Reading the interface between a minibinder and an archaeal helix-turn-helix protein

We start with a 93-residue minibinder that lays its last strand along the N-terminal stretch of its target, an archaeal helix-turn-helix domain protein.

Here is the target: MNLNYNDRYRLKPTDSQRETLDSHRDTCRQLYNHALYRFTQIPEDQGTVKQRVRTIRDELPDLKDWWDALTDIYSKALQPTVMRIGKHIKALGKLKDQGDRGW

And here is the starting design: SPKYDVSKMSDKERLELFEEILIKLQNGEEPSDDEGQFLIDLIIYHRENGNIEDLFYDPFFDGPPYVRFFLDGREIIIHLDDDYNILSIYRLN

The two are predicted to dock like this:
């Protein structure tokens, strides 16, 4: 059985905890944007959207060589950030196809 | 010094306290300061141990950011705003 709560409750993180969580979120945002840009460089003949996104995910160790903030985050948290671009790329493709009829 | 030390609790103990807090919130009861700190420490603990999966920005999703992790095999999803106000909690399964 699922349980849920849908109302506001204020957490009170310490300054150090807030800085840690803020840095994590900002780093994931930047990685997401990087992965979207990187996707534009992978030719369509290299595979499906999912396969090409997996290629970007597999580049994560190389990114950590120069992107210090990524080294502070375990790959288990970073890999979903990269994989999420696939859902948005496919959603954008569907919206473009539907929008071509109404533009 | 927090009343609850997440690192010294079993995963089952973490889930039991989490569910107690969730039931309080569902009933309109305010968690104690120590229980509120437990929720933050739980998020930090899972981040520090590589068990937090989704704390990020999603430009195509109009909802708030969230964290996702597991407690004793139960999937937990917490939606947070930029000031770390909880907006929703789901314990699935």

Binder strand 4 pairs backbone to backbone with target L3 through L11, and binder Y84 nestles among target P13, R18, L21, D22 and R25. Binder helix 1 covers target L3, Y5 and Y9, while helix 2, strand 1 and the following loop reach across the target's helices. No experiment stands behind these structures or outcomes; all are computed predictions. Each trial makes several mutations at once in the best binder so far, the parent sequence.

1. We change I to L at position 40, E to P at 53 and Y to E at 57. These mutations compromise predicted affinity. In helix 2, L40 keeps target L11, P13 and Q17 but lets go of K12. In strand 1, E57 trades aromatic contact with target R29 for a salt bridge to target R57. P53 only grazes the target, but lacking a backbone NH it may disturb its own strand. We keep the starting design.

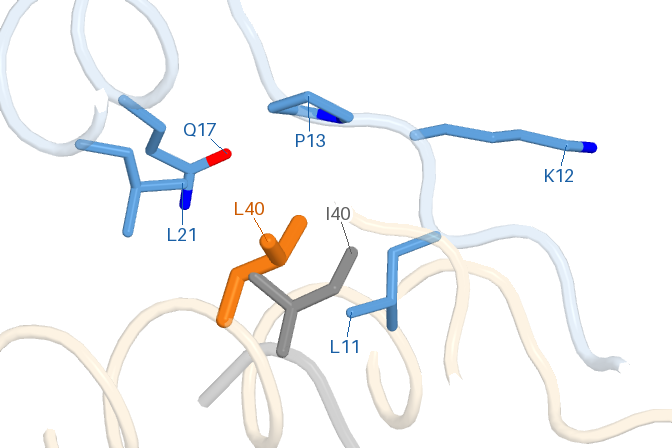
I to L at position 40, with the old side chain gray, the new one orange and target L11, K12, P13 and Q17 blue. These views use one predicted model apiece and draw its polar contacts as dashes; a bond that most other predictions lack is treated as absent in the text.

2. L to F at position 22, G to D at 36 and I to F at 86 are together expected to lower affinity. Binder D36 adds hydrogen bonds to target Y9 and the K12 backbone. But F22 loses leucine's hold on target L3 and Y5, and F86 stops resting against target Y9, though their backbone bond survives. Perhaps the rings are too bulky for these sites. The parent sequence stays.

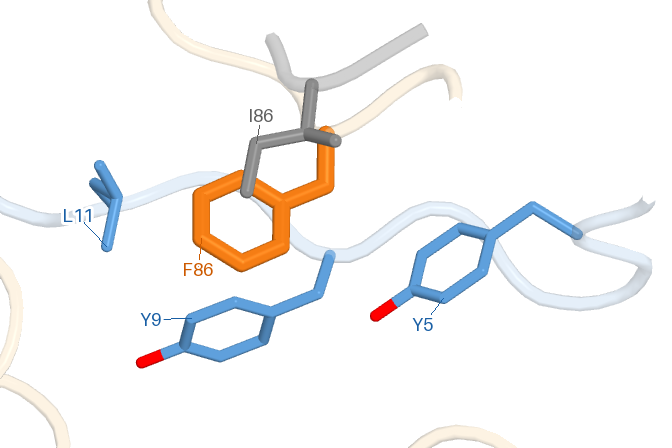
I to F at position 86, beside target Y5, Y9 and L11.

3. With G to H at position 36, L to P at 55 and P to K at 59, interaction with the target is predicted to be disfavoured. Binder H36 settles against target Y9, L11 and K12. Meanwhile P55 comes away from target H24 and R25, and K59 from target Y32. Losing this nonpolar cover over the target's helices plausibly outweighs what histidine adds, and we carry nothing forward.

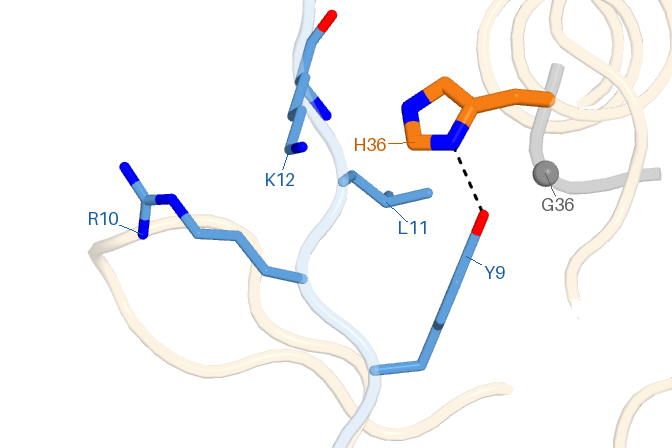
G to H at position 36, near target Y9, L11 and K12.

4. Following L to R at position 39, F to Y at 60 and Y to N at 66, the target is predicted to be bound far worse than by the parent sequence. Binder R39 leaves target L11 for Y9 and a salt bridge with D7. Y60 keeps target H88 and adds A91, while N66 loses a marginal contact with target R84. A charge in place of a hydrophobic helix residue may be costly, though the contacts hardly explain so large a drop.

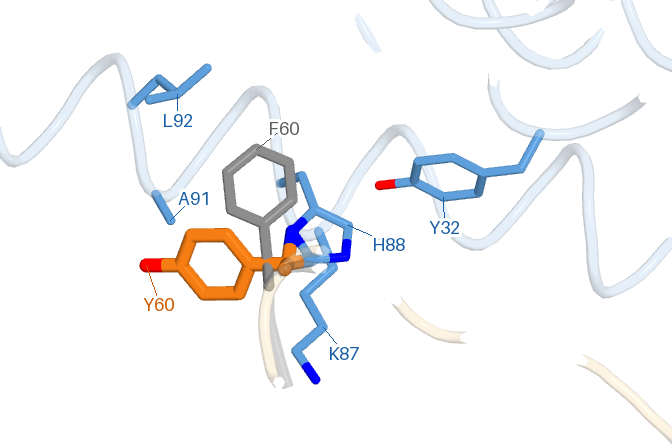
F to Y at position 60, with target Y32, H88 and A91.

5. Now we take Q to E at position 26, F to G at 56 and N to D at 85. These mutations leave predicted affinity about the same. E26 meets target N4 just as glutamine does. G56 gives up the ring that lies against target C28 and R84, while D85 forms salt bridges with target R8 and R10. Gain and loss may cancel, or both may be small. We stay with the starting design.

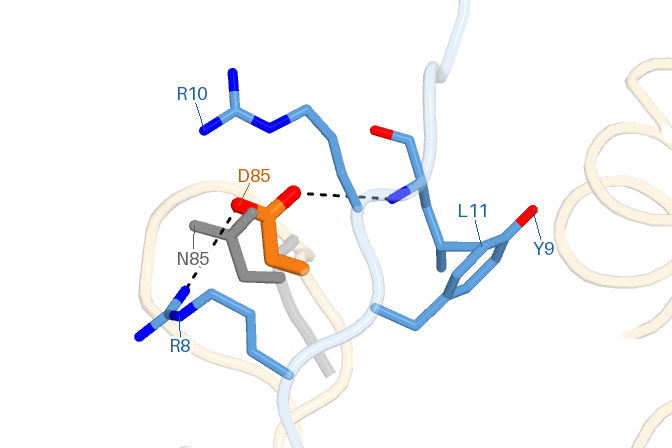
N to D at position 85, alongside target R8, R10 and L11.

6. D to H at position 58, Y to K at 84 and I to H at 86 are expected to lower affinity sharply. H58 remains peripheral, but strand 4 changes greatly. K84 abandons tyrosine's pocket and ends up near target R8, another positive charge. H86 turns from target Y5, Y9 and L11 toward R8 and R10. Both positions lose their backbone pairing and the whole binder shifts, suggesting that the original residues help fix the strand's alignment. We keep them.

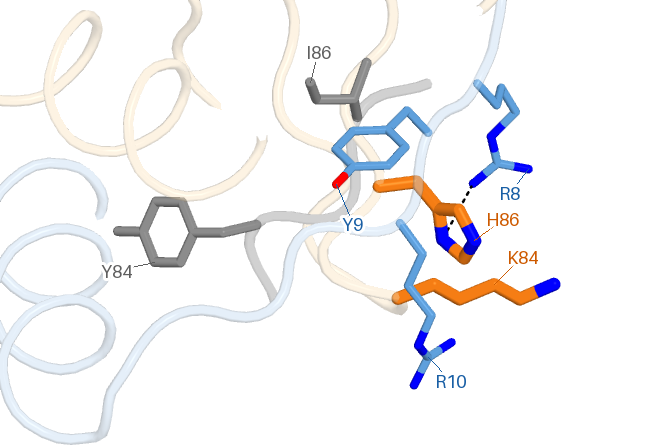
Y to K at position 84 and I to H at 86, with the old binder laid onto the new pose by target R8, Y9 and R10.

7. With Q to L at position 26, P to I at 31 and R to I at 47, interaction with the target is predicted to be favoured. In helix 1, L26 swaps a hydrogen bond to target N4 for hydrophobic contact with L3 and Y5. Loop residue I31 has the backbone NH that proline lacks, and its backbone now bonds to target Y9. In helix 2, I47 gives up arginine's hydrogen bonds, lies against target H24 and I73, and pairs with the Y74 backbone. Binder E48 now bonds to target H24, and binder D33 to target K12. Better nonpolar matching probably helps, though we cannot credit any single mutation. This becomes the parent sequence.

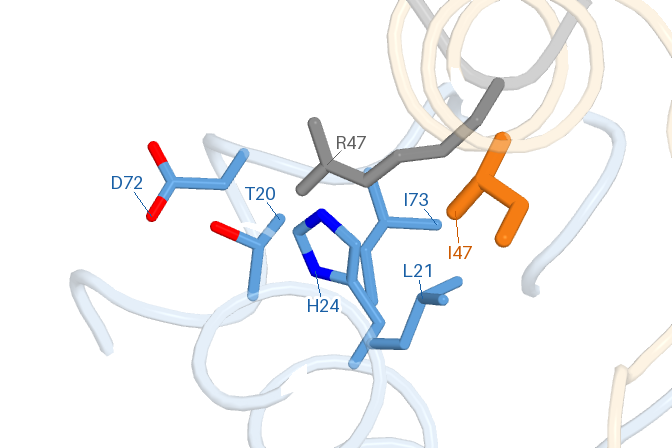
R to I at position 47, among target T20, H24, D72 and I73.

8. After F to L at position 60, Y to E at 84 and Y to L at 90, we expect the target to be bound worse than by the new parent sequence. L60 retains target H88 but loses K87 and A91, and L90 loses target N6. E84 gains a salt bridge with target R25, yet puts a negative charge beside target D22, tyrosine's hydrogen-bond partner. Repulsion and lost aromatic surface could both contribute.

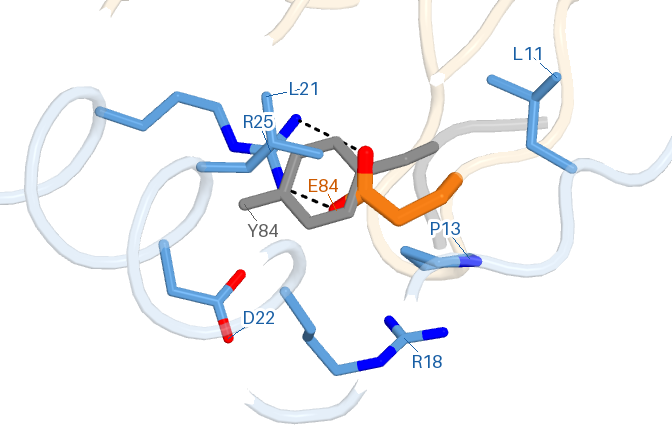
Y to E at position 84, surrounded by target P13, L21, D22 and R25.

9. Next come G to W at position 50, Y to W at 57 and R to W at 91. These mutations weaken modelled affinity. Binder W50 only brushes target Y74, as glycine does, and W57 adds target R25 to R29. W91 stays paired with target L3 but drops the hydrogen bond to the M1 backbone, and binder L22 slips off target Y5. The extra bulk seems to buy little, so we leave it behind.

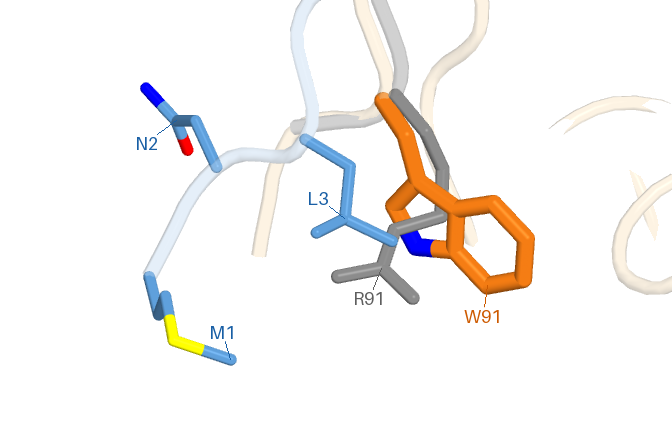
R to W at position 91, next to target M1, N2 and L3.

10. I to L at position 47, S to H at 88 and Y to E at 90 are expected to lower affinity greatly. L47 keeps target H24 and reaches L21, but loses I73 and the backbone bond to Y74. On strand 4, H88 and E90 merely skim the target, where S88 rests on target N6 and Y90 engages both N4 and N6. Stripping these side-chain contacts from the paired strand may explain much of the loss.

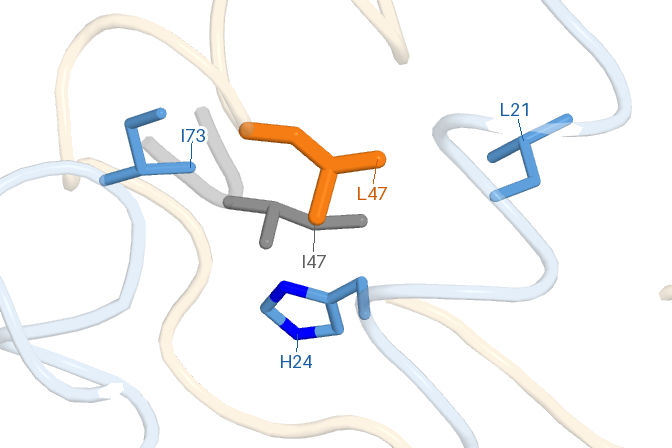
I to L at position 47, with target L21, H24 and I73.

11. Under the variant with F to Y at position 56, N to E at 85 and L to K at 92, the modelled interaction is disfavoured. Y56 hydrogen-bonds to target R84, and E85 pairs with the charges of target R8 and R10. However, K92 nearly leaves target N2, binder L25 and I31 loosen on target Y9, and binder D33 parts from target K12. The new polar contacts apparently fail to compensate. The parent sequence is still trial 7's.

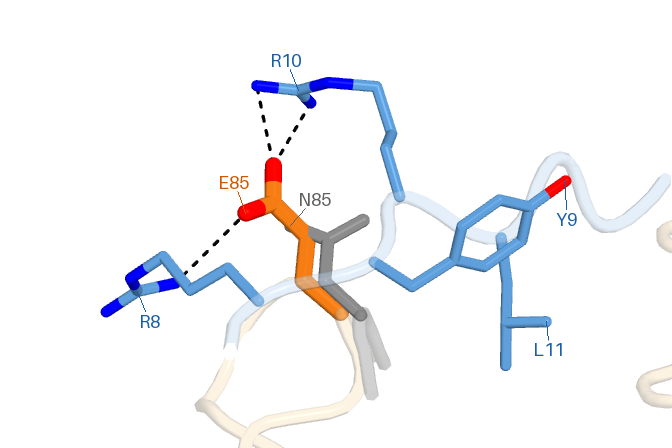
N to E at position 85, near target R8 and R10.

12. Following Q to N at position 37, E to I at 53 and P to L at 65, the target is predicted to be bound better than by the parent sequence. In strand 2, L65 reaches target R25, where proline makes no lasting contact. The shorter N37 releases target K12 and bonds to Q17 through its own backbone. I53 hardly meets the target, but its neighbours I52, L55 and F56 gain target K76, Y74 and P80 respectively, even as binder I47 loses target I73 and Y74. Strand 1 may be seating better, though the mutations' shares are unresolved. We carry all three forward.

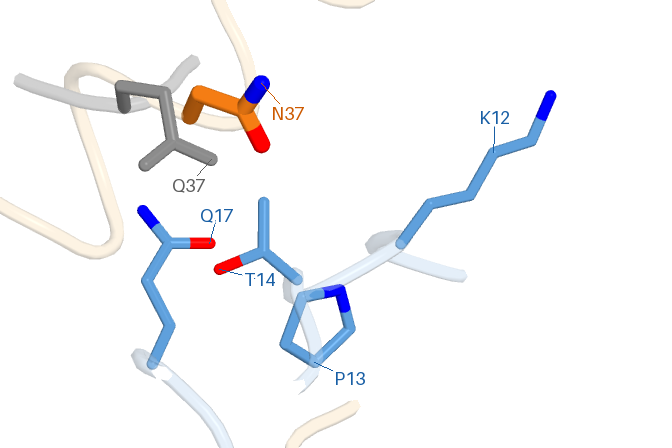
Q to N at position 37, beside target K12, P13 and Q17.

13. We now try I to P at position 31, E to K at 48 and F to E at 56. These mutations compromise computed affinity. P31 still touches target Y9 but cannot donate a backbone hydrogen bond. K48 loses glutamate's bond to target H24, and E56 keeps target R84 but not P80. Binder D58 also loses its salt bridge to target R84. The cost is probably spread over several sites.

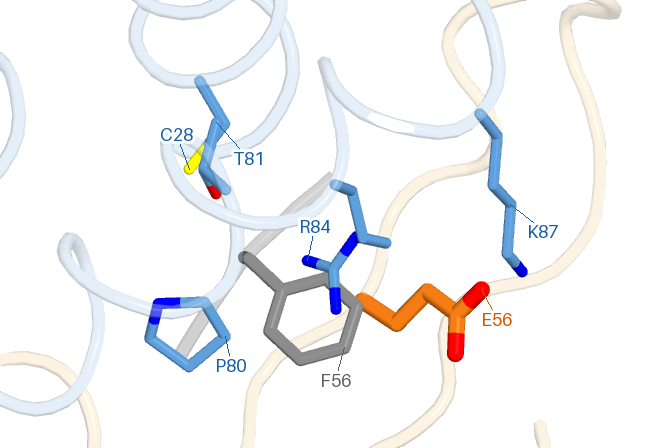
F to E at position 56, with target C28, P80 and R84.

14. I to P at position 31, I to V at 53 and N to E at 85 are expected to reduce affinity. Proline again removes the backbone bond to target Y9. V53 stays at the margin, while binder I52 and L55 come off target K76 and Y74. As in trial 11, the salt bridges from E85 to target R8 and R10 seem insufficient to offset losses elsewhere.

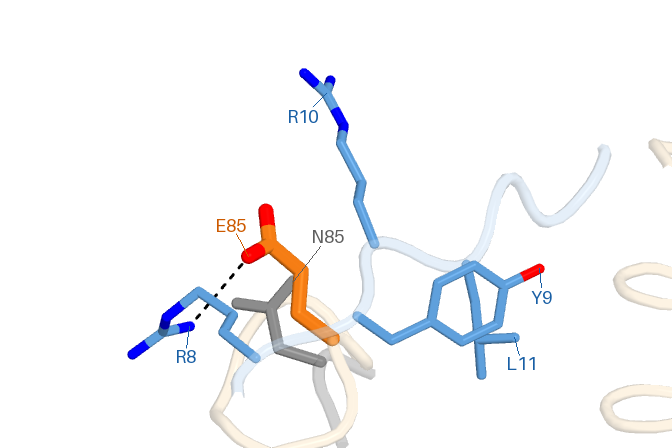
N to E at position 85, along target R8, Y9, R10 and L11.

15. With I to T at position 31, I to L at 47 and L to I at 55, interaction is predicted to be strongly disfavoured. T31 hydrogen-bonds to target Y9 but no longer leans on it. L47 keeps target H24 and gains a backbone bond to Y74. I55 keeps target C28, exchanging Y74 for a bond from its backbone to R84. Binder D33, N37 and I52 lose contacts too. Side-chain branching may matter here, but the size of the drop is not fully explained.

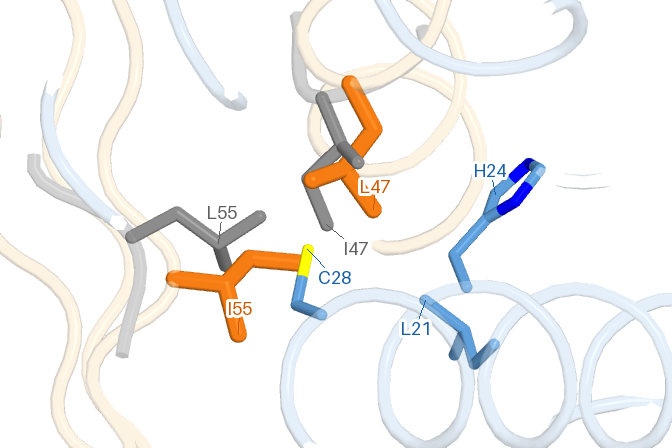
L to I at position 55 and I to L at 47, with the old binder laid onto the new pose by target L21, H24 and C28.

16. After I to L at position 47, I to M at 89 and R to T at 91, we expect weaker binding than with the parent sequence. L47 behaves as in trial 15. M89 and T91 keep their backbone pairing with target Y5 and L3 respectively, but their side chains no longer press against those residues. Binder L65 also leaves target R25. This suggests that the strand benefits from side-chain cover as well as hydrogen bonds.

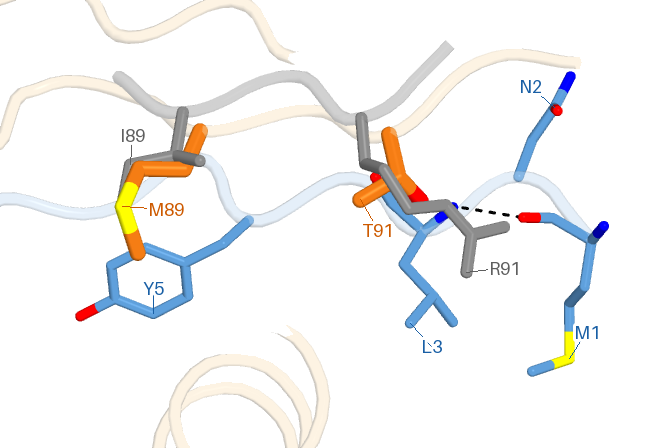
R to T at position 91 and I to M at 89, beside target M1, L3 and Y5.

17. We change L to Q at position 55, Y to K at 84 and I to A at 86. These mutations severely compromise predicted affinity. Q55 moves from target C28 and Y74 to A77. K84 forfeits tyrosine's whole network, and the small A86 touches target R10 instead of Y5 and L11, losing its pairing with Y9. The binder shifts, as it does in trial 6, again pointing to positions 84 and 86 as likely anchors. The parent sequence stands.

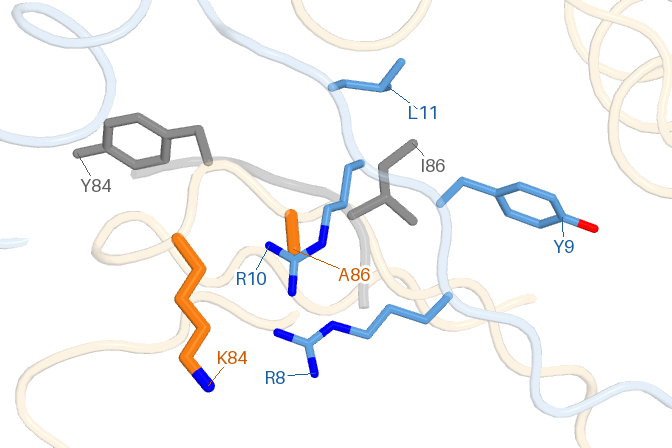
Y to K at position 84 and I to A at 86, with the old binder laid onto the new pose by target R8, Y9, R10 and L11.

Our best design is therefore trial 12's, which carries L26, I31, N37, I47, I53 and L65. Its interface is confidently modelled, and it is predicted to bind far better than the start.

Here is its sequence: SPKYDVSKMSDKERLELFEEILIKLLNGEEISDDEGNFLIDLIIYHIENGNIIDLFYDPFFDGPLYVRFFLDGREIIIHLDDDYNILSIYRLN

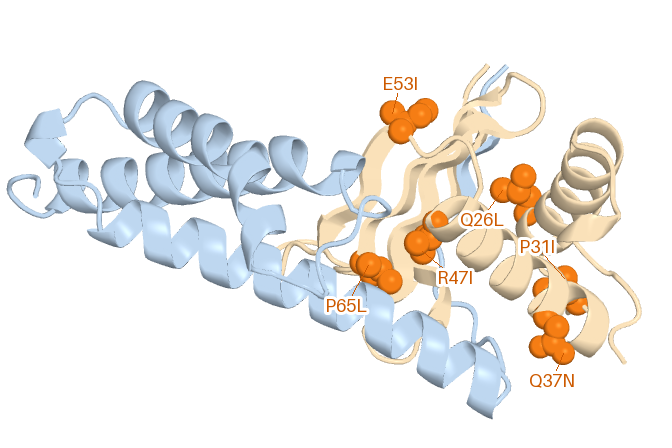
The final complex, with the target pale blue, the binder pale orange and side chains that differ from the start as orange spheres.

So what does this target want? Because the mutations come in groups, our reading of each position is an inference. The predictions favour a strand paired with the target's N-terminal stretch and supported by fitting side chains. Binder Y84 offers a ring and a hydroxyl to the pocket around target L21 and D22, binder I86 and I89 cover target Y5, and binder Y90 and R91 engage target N6 and L3.

Around that strand, they favour aliphatic binder residues: L26 over target L3 and Y5, I31 on target Y9, I47 at target H24, L55 by target C28 and Y74, and L65 on target R25. Acidic binder D33, E48 and D58 complement target K12, H24 and R84.

They disfavour variants that put a charge at binder position 84, replace I86 or L55, put proline or threonine at 31, or use leucine at 47. And they give us no reason to trade snug nonpolar contact for extra salt bridges or sheer bulk.